The target is an integrase family protein from Cyanophyceae.

Target sequence: MTKHLTETSPVEITLKQASERLLEMWLDGHSPHTVDSYRRSARRFLDFVNKPLHLVTLADLQLWRASLTHLAPSSQGTAMAAIKSLLSFGHQIGVLPTNVGIALKSPKVKDTLNERILNEEEVMTMIANEPDERNRVLLRLLYAGGLRVSELCALKWKDLKSRNQSGQVTVFGKGGKTRTVLLPSGVWQELCQIRGKSRGADPVFPSRMGGGHLDRTQVYRIVKAAASRAGIEGNVSPHWLRHAHASHSLDRGAPLHLVQATLGHSSVATTERYLHARPNDSSAMYLPE

Starting binder sequence: NKEKLKILDEIFKAGSRLFDGLFIYLDDYDDDDEAFEMFEIVDDLLLDFLFAIHEKKKEVEKE

Here is the predicted structure of the unmutated complex.
């Protein structure tokens, strides 16, 4: 018999059926909300480990936990709580010989504004530790420009213009509104260095898979990876850089209306007068280089 | 005034947990365009909250 074990055996099929039965027993009697949340987490987990639950090791759990780092910290905690609950249930009813989930630590959820707002050192470390030149400029624009992810992804080279010793970017924002953000000379020079032969109509951040500009999901992954390399805990995402711009520029004395205008943020109390003015300043000029 | 600043920090913590909850809810949806649009809406609301707390803290510091 020359068959290689590249296909699922009848025993493995039966063991997978047993895992599915355990899942149904585990979910029985929980509220609909809990069932929905736990089922999603359990399905992702089972697909990741690709083995019956009784064969799952602590090492498997640790690899699975590492695979969750792209999620928000509380989503990571919810997923881990679901799997720990499943493993505990299986052990309690005698289906699993041990409860390997006991040793698995859940990630902490950030509880304070200070944990949600990166400090200046954290931002600079993210930028300094980013090895990819294009991604480094992406991080600097999110922070210094205060851009939304959608605005960053939509940037074209024609939206960038030289201004004295620095530059400006025209941002086409929410609701069809535009704004102009002045960029410090350091940020501008880094932008210029990545342009190469790009034409005005070309995206500033092209997709490496072809077909236009960088995907928003990829921006999230880039930011999360940069935060991880910098040793920053939490579900760091692009909006943390935008909030850091707001917090840091205000702390450095930028007027509130200037910060709001630079970020393209308006409220009922914000005046339309700032929408008419050509910018002579921006809150980006208050940030460190 | 130190007690007031501490209370403002506590208020911000509570508001941030609400926004964290909204982000968790949105993060699990696979409709990329709608989920990302909702993230940007929630992000703008958090900025409004941050600005309001910042302005109030500056008022307290001037007392």
């Amino acid at each position: 018999m020359t068959k290689h074990l590249t296909e699922t055996s009848p025993v493995e099929i039966t063991l997978k059926q047993a895992s599915e039965r355990l899942l149904e027993m585990w979910l029985d009697g929980h509220s609909p909300h809990t069932v929905d949340s736990y089922r999603r987490s359990a399905r992702r987990f089972l697909d990741f480990v690709n083995k019956p639950l009784h064969l799952v090791t602590l090492a498997d759990l640790q690899l699975w936990r590492a695979s969750l780092t792209h999620l928000a910290p509380s989503s990571q905690g919810t997923a881990m709580a679901a799997i720990k609950s499943l493993l505990s249930f299986g052990h309690q009813i005698g289906v699993l010989p041990t409860n390997v989930g006991i040793a698995l630590k859940s990630p902490k959820v950030k509880d304070t504004l200070n944990e949600r707002i990166l400090n200046e050192e954290e931002v600079m470390t993210m930028i300094a530790n980013e090895p990819d030149e294009r991604n480094r400029v992406l991080l600097r624009l999110l922070y210094a420009g205060g851009l939304r992810v959608s605005e960053l992804c939509a940037l074209k080279w024609k939206d960038l213009k030289s201004r004295n010793q620095s530059g400006q970017v025209t941002v086409f924002g929410k609701g069809g509104k535009t704004r102009t953000v002045l960029l410090p000379s350091g940020v501008w020079q880094e932008l210029c260095q990545i342009r190469g032969k790009s034409r005005g109509a070309d995206p500033v951040f092209p997709s490496r898979m072809g077909g236009g500009h960088l995907d928003r999901t990829q921006v999230y992954r880039i930011v999360k990876a940069a935060a991880s390399r910098a040793g920053i805990e939490g579900n760091v995402s692009p909006h943390w850089l935008r909030h850091a711009h707001a917090s840091h520029s205000l702390d450095r004395g930028a007027p509130l209306h200037l910060v709001q205008a630079t970020l393209g943020h308006s409220s009922v109390a914000t005046t339309e007068r700032y929408l008419h003015a050509r910018p002579n300043d921006s809150s980006a000029m208050y940030l460190p280089e | 005034n130190k007690e007031k600043l501490k209370i403002l920090d506590e208020i911000f913590k509570a508001g941030s947990r609400l926004f964290d909850g909204l982000f968790i809810y949105l993060d699990d949806y696979d409709d990329d365009d709608e989920a990302f649009e909702m993230f940007e809406i929630v992000d703008d609301l958090l900025l409004d909250f941050l600005f309001a707390i910042h302005e109030k803290k500056k008022e307290v510091e001037k007392e």

All structures and binding effects described here are predicted by computation, and none is measured in a laboratory.

Trial 1. The starting binder is the first template, the best design so far. Its F51, in helix 2, nestles among target A246, L250, L256, V259, Q260 and H265. Would you expect F51T to destabilise the binder–target complex?

Prediction: Yes, the complex is likely destabilised. No reliable binding pose emerges. Threonine is probably too small and polar to fill this largely hydrophobic pocket, and the template keeps F51.

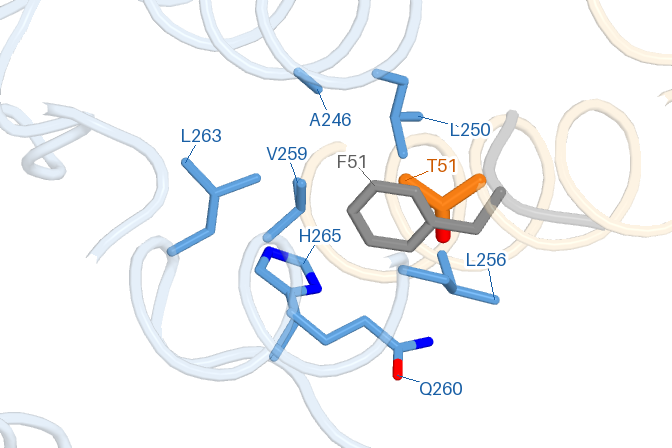
F51T, with the old side chain in gray, the new in orange and target residues, including L250, L256 and V259, in blue. Dashes in these pictures mark polar contacts in a single prediction; a bond that most other predictions lack is treated as absent in the text.

Trial 2. In binder helix 2, L47 rests against target H243 and L263, while L50 grazes target I117, H243 and L250. How does L47H+L50I alter the interaction with the target?

Prediction: The interaction is expected to diminish. The binder cannot be placed with confidence. A polar histidine may suit the site poorly, or branched isoleucine may strain the helix, but the effects cannot be separated.

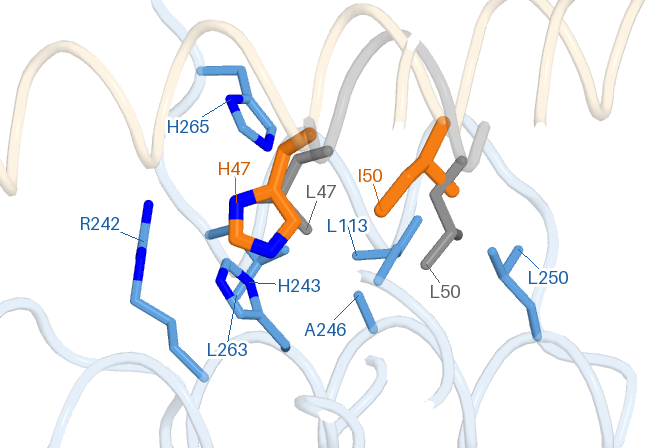
L47H+L50I near target H243, L250 and L263.

Trial 3. Binder D44, in helix 2, forms salt bridges with target R148, K174 and R242 and touches H265. With D44I, is binding increased, decreased or unchanged?

Prediction: Decreased, and the modelled pose is uncertain. Isoleucine cannot form salt bridges, so it probably leaves this positive cluster short of a partner.

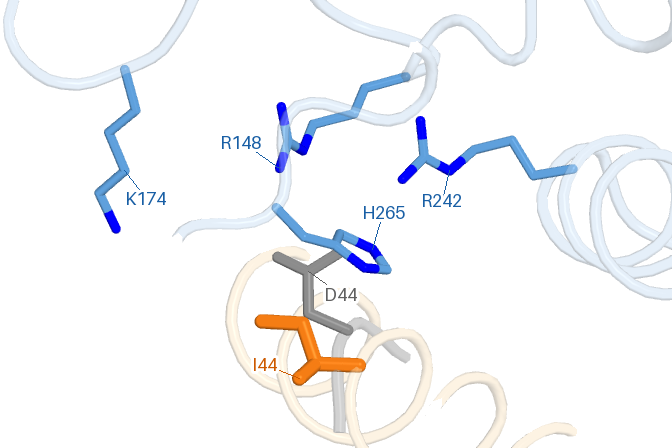
D44I among target R148, K174, R242 and H265.

Trial 4. D30 lies in the loop between the binder's helices and has no lasting contact with the target. Is binding diminished in the D30L variant?

Prediction: No; computed binding is greatly enhanced. L30 lies against target Y220, and its backbone hydrogen-bonds to target R216, although binder E40 loses contact with target R148 and the S150 backbone. A nonpolar side chain against the tyrosine ring plausibly anchors the loop. D30L joins the template.

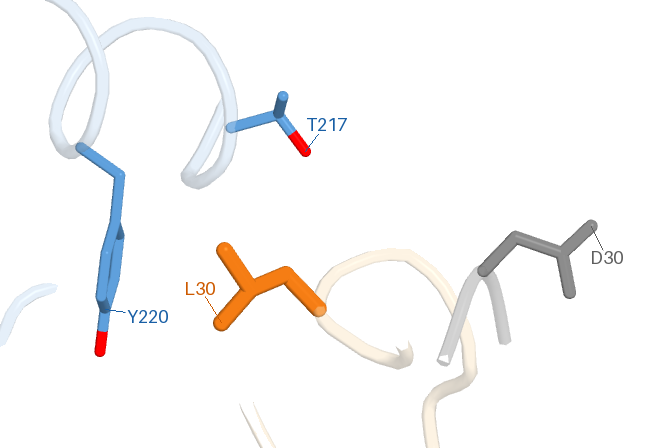
D30L beside target T217 and Y220, with the old binder laid onto the new pose.

Trial 5. In helix 1 of the template, F23 sits against target H239 and H243. Would you expect F23Y to destabilise the complex?

Prediction: Yes, it is likely destabilised. Y23 contacts target R116 in place of the histidines. The added hydroxyl may be hard to accommodate at the original site, displacing the ring.

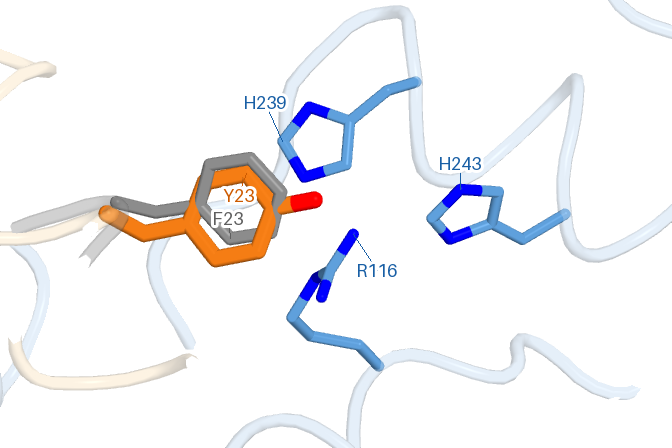
F23Y with target R116, H239 and H243, the old binder overlaid on the new pose.

Trial 6. Binder loop residue L30 touches target Y220 and makes a backbone hydrogen bond to target R216. How does L30F alter the interaction?

Prediction: The modelled interaction is diminished. F30 retains those contacts, but the salt bridge from binder D27 to target K224 disappears, as does binder L50's contact with target I117. The bulkier ring may seat the binder less well than leucine, which stays.

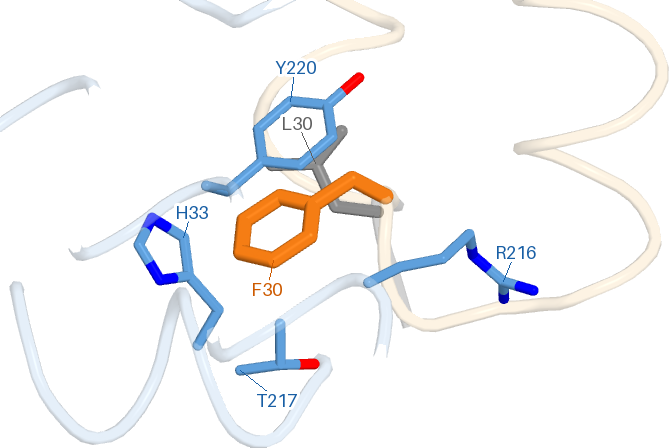
L30F near target R216, T217 and Y220, the old binder overlaid on the new pose.

Trial 7. E55, late in binder helix 2, leans on target L256. Would you classify binding after E55D as increased, decreased or unchanged?

Prediction: Binding is expected to decrease. D55 scarcely reaches target L256. Since the charge is the same, glutamate's extra methylene probably matters, supplying reach and a little nonpolar surface.

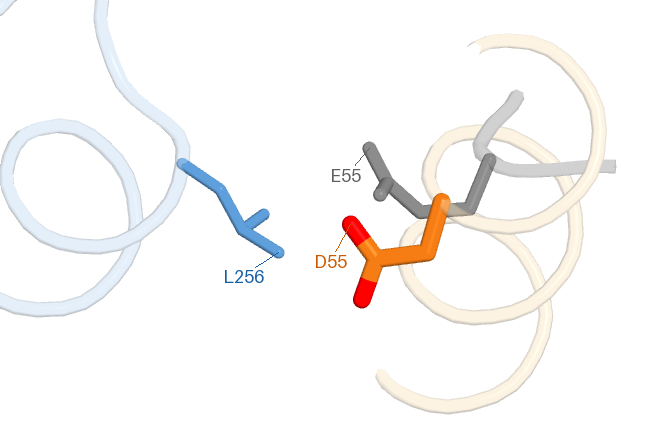
E55D beside target L256.

Trial 8. Early in binder helix 2, D33 forms a salt bridge with target R216. Is binding diminished in the D33W variant?

Prediction: Yes, predicted binding is diminished. W33 lies against target R216, but the salt bridge is gone, and binder F39 and L50 lose contact with target H239 and I117, respectively. An aromatic ring seems a poor exchange for the charge here.

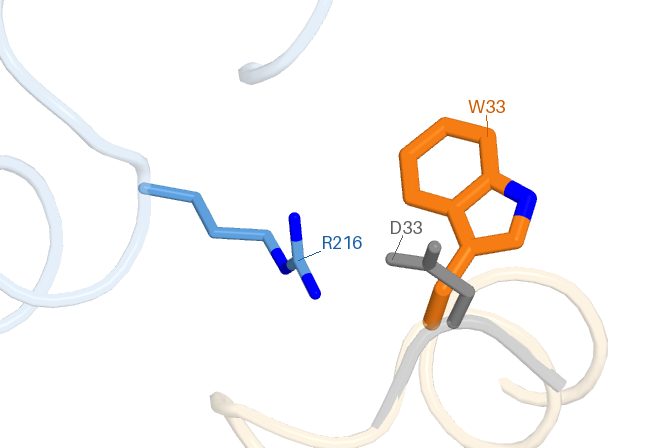
D33W beside target R216, the old binder overlaid on the new pose.

Trial 9. Binder R17, in helix 1, touches target L113, forms a salt bridge with E115 and shares a backbone hydrogen bond with N114. Would you expect R17N to destabilise the complex?

Prediction: No, stability likely stays about the same. N17 still touches target L113 and now hydrogen-bonds to target R116, which binder S16 and D20 also contact. These gains may offset the lost bonds. With no clear advantage, the template keeps R17.

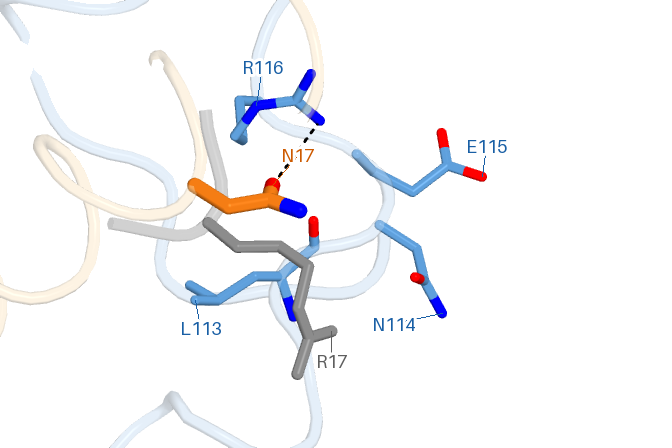
R17N along target L113, N114, E115 and R116.

Trial 10. Binder F51 occupies the pocket lined by target A246, L250, L256, V259, Q260 and H265. How does F51I alter the interaction?

Prediction: The computed interaction is diminished. Of that lining, I51 reaches only L256, and a new hydrogen bond from binder H54 to target D251 apparently fails to compensate. Hydrophobicity alone seems insufficient without the ring's size and shape.

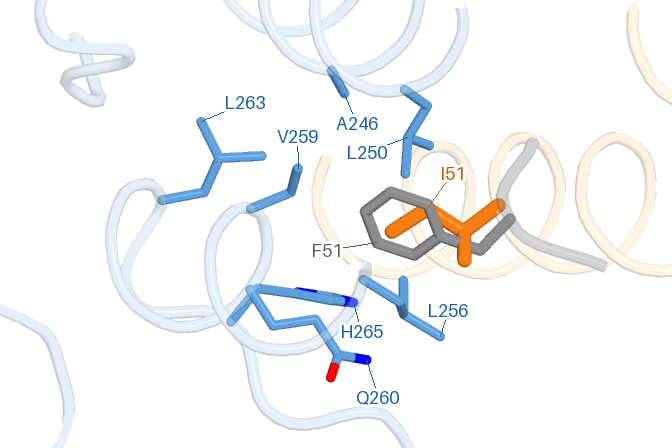
F51I with target A246, L250, L256, V259 and their neighbours.

Trial 11. F36, in binder helix 2, rests on target R216. With F36E, is binding increased, decreased or unchanged?

Prediction: Binding is expected to increase. E36 touches and hydrogen-bonds to target S150, and binder E40 regains contact with target R148, while binder F39 leaves target H239. A carboxylate probably suits this polar, positively charged patch better than a phenyl ring. The template now carries D30L+F36E.

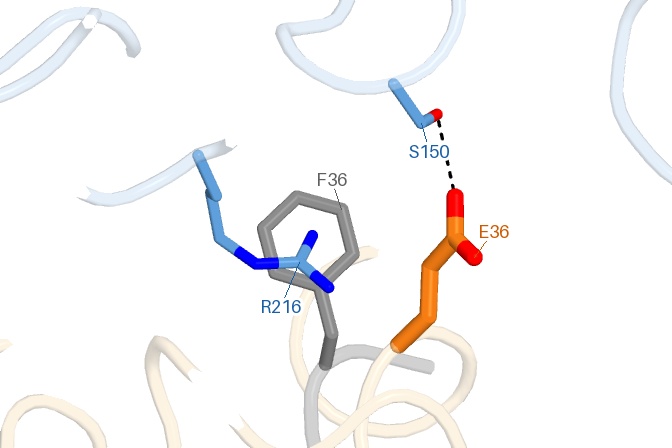
F36E with target S150 and R216, the old binder overlaid on the new pose.

Trial 12. Binder I24, in helix 1, touches target A72 and makes a backbone hydrogen bond to S75, while binder E36 bonds to target S150. Is binding diminished in the I24E+E36D variant?

Prediction: Yes, modelled binding is sharply diminished. E24 finds no stable partner, and D36 trades target S150 for a salt bridge with R216. Helix 1 also loses contacts with target N114 and E115. Lost nonpolar packing, the shorter acid or both could be responsible.

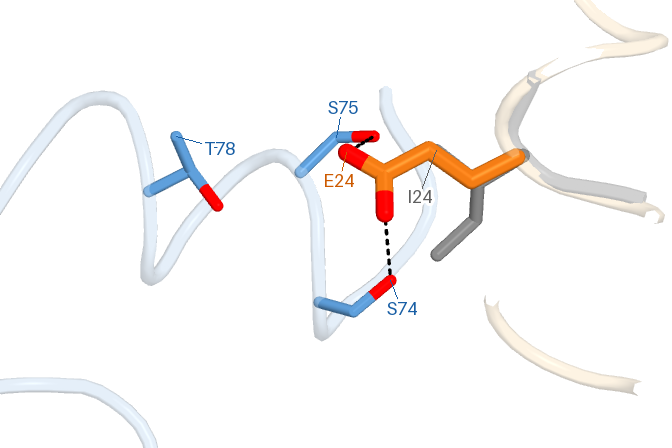
I24E near target S74, S75 and T78, the old binder overlaid on the new pose.

Trial 13. G21, in binder helix 1, only brushes target L113, and binder E36 hydrogen-bonds to target S150. Would you expect G21V+E36W to destabilise the complex?

Prediction: Yes, it is likely much destabilised. V21 makes no persistent contact, and W36 lies against target V149 and R216 without the S150 bond. The binder shifts, with helix 1 losing contacts to target E115 and I117. Added bulk at either position may drive the movement.

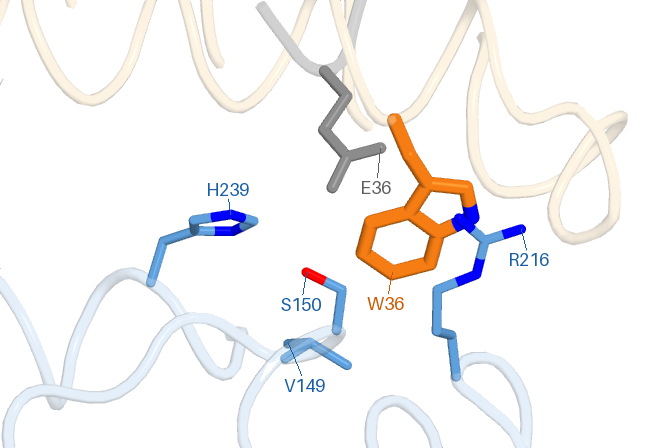
E36W among target V149, S150, R216 and H239.

Trial 14. Binder S16, in helix 1, touches target E115. Binder D43, in helix 2, forms a salt bridge with target R242 and a hydrogen bond with H243. How does S16Q+D43T alter the interaction?

Prediction: The interaction is expected to weaken greatly, and no dependable pose is found. Removing the charge that pairs with target R242 is a plausible cause, though the larger glutamine may contribute.

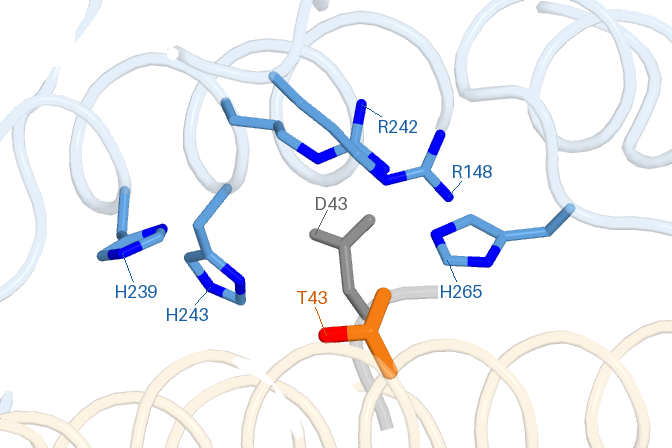
D43T near target H239, R242 and H243.

Trial 15. Binder K13, in helix 1, lies against target E115, and binder D48, in helix 2, hydrogen-bonds to target H265. With K13S+D48Q, is binding increased, decreased or unchanged?

Prediction: Computed binding is greatly decreased. S13 just skims target N114, and Q48 touches target H265 without the hydrogen bond. The pose changes, and binder S16 and R17 lose their packing against target E115. Either mutation might unseat the binder.

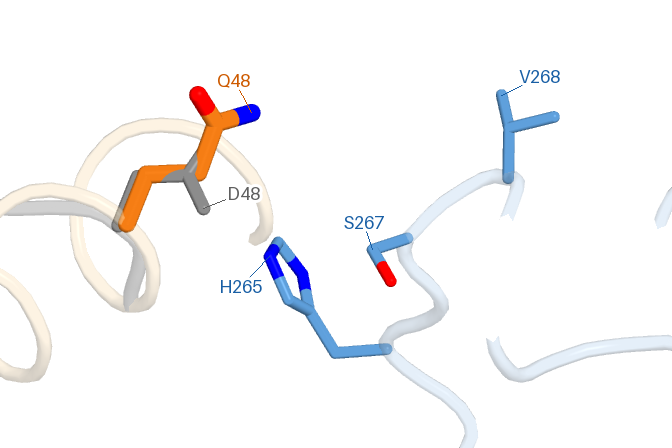
D48Q beside target H265, S267 and V268.

Trial 16. In binder helix 2, L46 contacts target H243 and D48 hydrogen-bonds to target H265. Is binding diminished in the L46Y+D48S variant?

Prediction: No; it is predicted to be enhanced. Y46 reaches target I117 as well as H243, and S48 preserves the bond to target H265, although binder L50 loses contact with H243. The larger ring may bridge neighbouring surfaces while serine suffices as a polar partner, but neither mutation can be credited alone. Both enter the template.

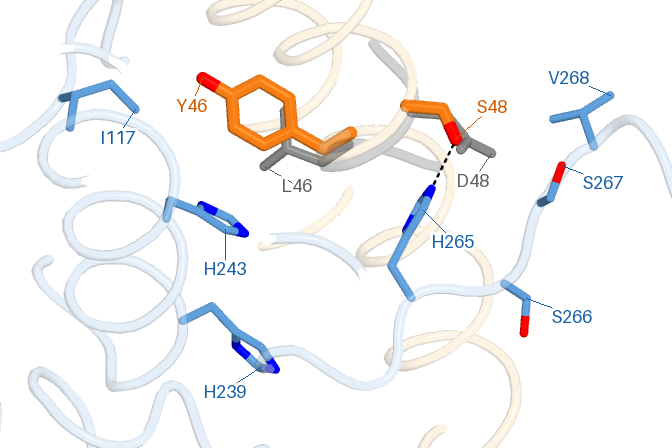
L46Y+D48S with target I117, H243, H265 and nearby residues.

Trial 17. Binder R17 engages target L113, N114 and E115, while binder F51 fills the pocket around target L250, L256 and V259. Would you expect R17Y+F51H to destabilise the complex?

Prediction: Yes, it is likely severely destabilised, with no trustworthy pose. Histidine is aromatic but smaller and more polar than phenylalanine, so a poor fit would agree with the other replacements of F51. R17Y may add to the loss.

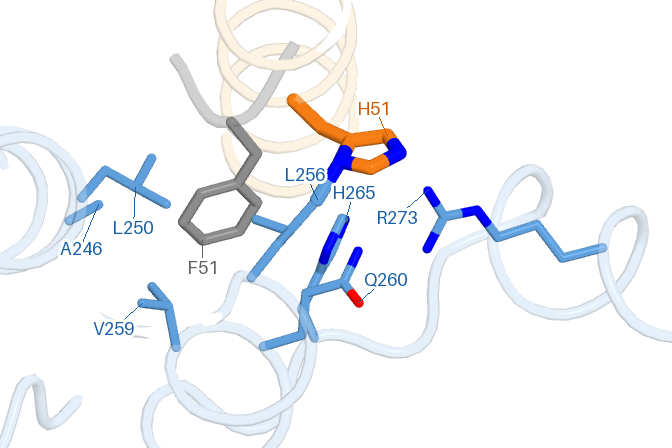
F51H among target L250, L256, V259 and H265.

The best design overall is the template from trial 16, carrying D30L+F36E+L46Y+D48S, and it is predicted to bind far better than the start.

Final binder sequence: NKEKLKILDEIFKAGSRLFDGLFIYLDDYLDDDEAEEMFEIVDDLYLSFLFAIHEKKKEVEKE

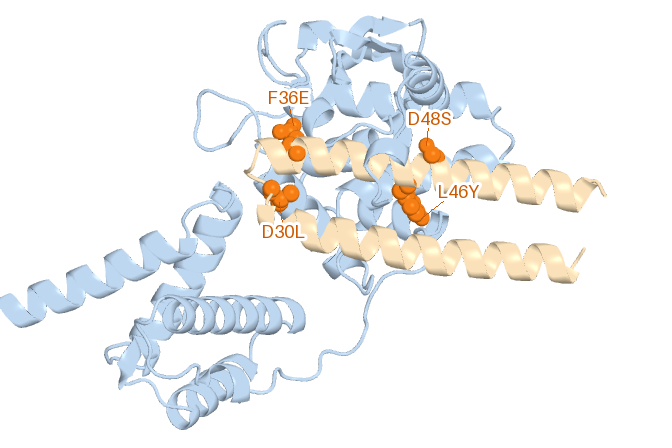
The whole final complex, with the target pale blue, the binder pale orange and side chains that differ from the start as orange spheres.

Against this target, the predictions favor a helix 2 that combines hydrophobic anchoring with an acidic stretch. Binder F51 fills the pocket around target L250 and V259, flanked by binder L47 and the long side chain of E55. Binder D33, E36, E40, D43 and D44 face the polar, basic surface around target R148, S150, R216 and R242, with E36 pairing with R216 in the final model. Binder Y46 and S48 are favored together, as a ring spanning target I117 and H243 and a small hydrogen-bonding partner for H265. Elsewhere on the binder, the predictions prefer leucine at 30 against target Y220 and phenylalanine at 23 against target H239 and H243, while position 17 accepts arginine or asparagine.

The changes to avoid, by these predictions, are smaller or more polar residues at binder position 51, hydrophobic replacements for D33 or D44, a shorter acid at 55, a hydroxyl on F23 and phenylalanine in place of L30. Changes to K13, S16, G21, I24, E36, D43, L47 and L50 are disfavored only in the pairs tried, so their separate costs remain uncertain.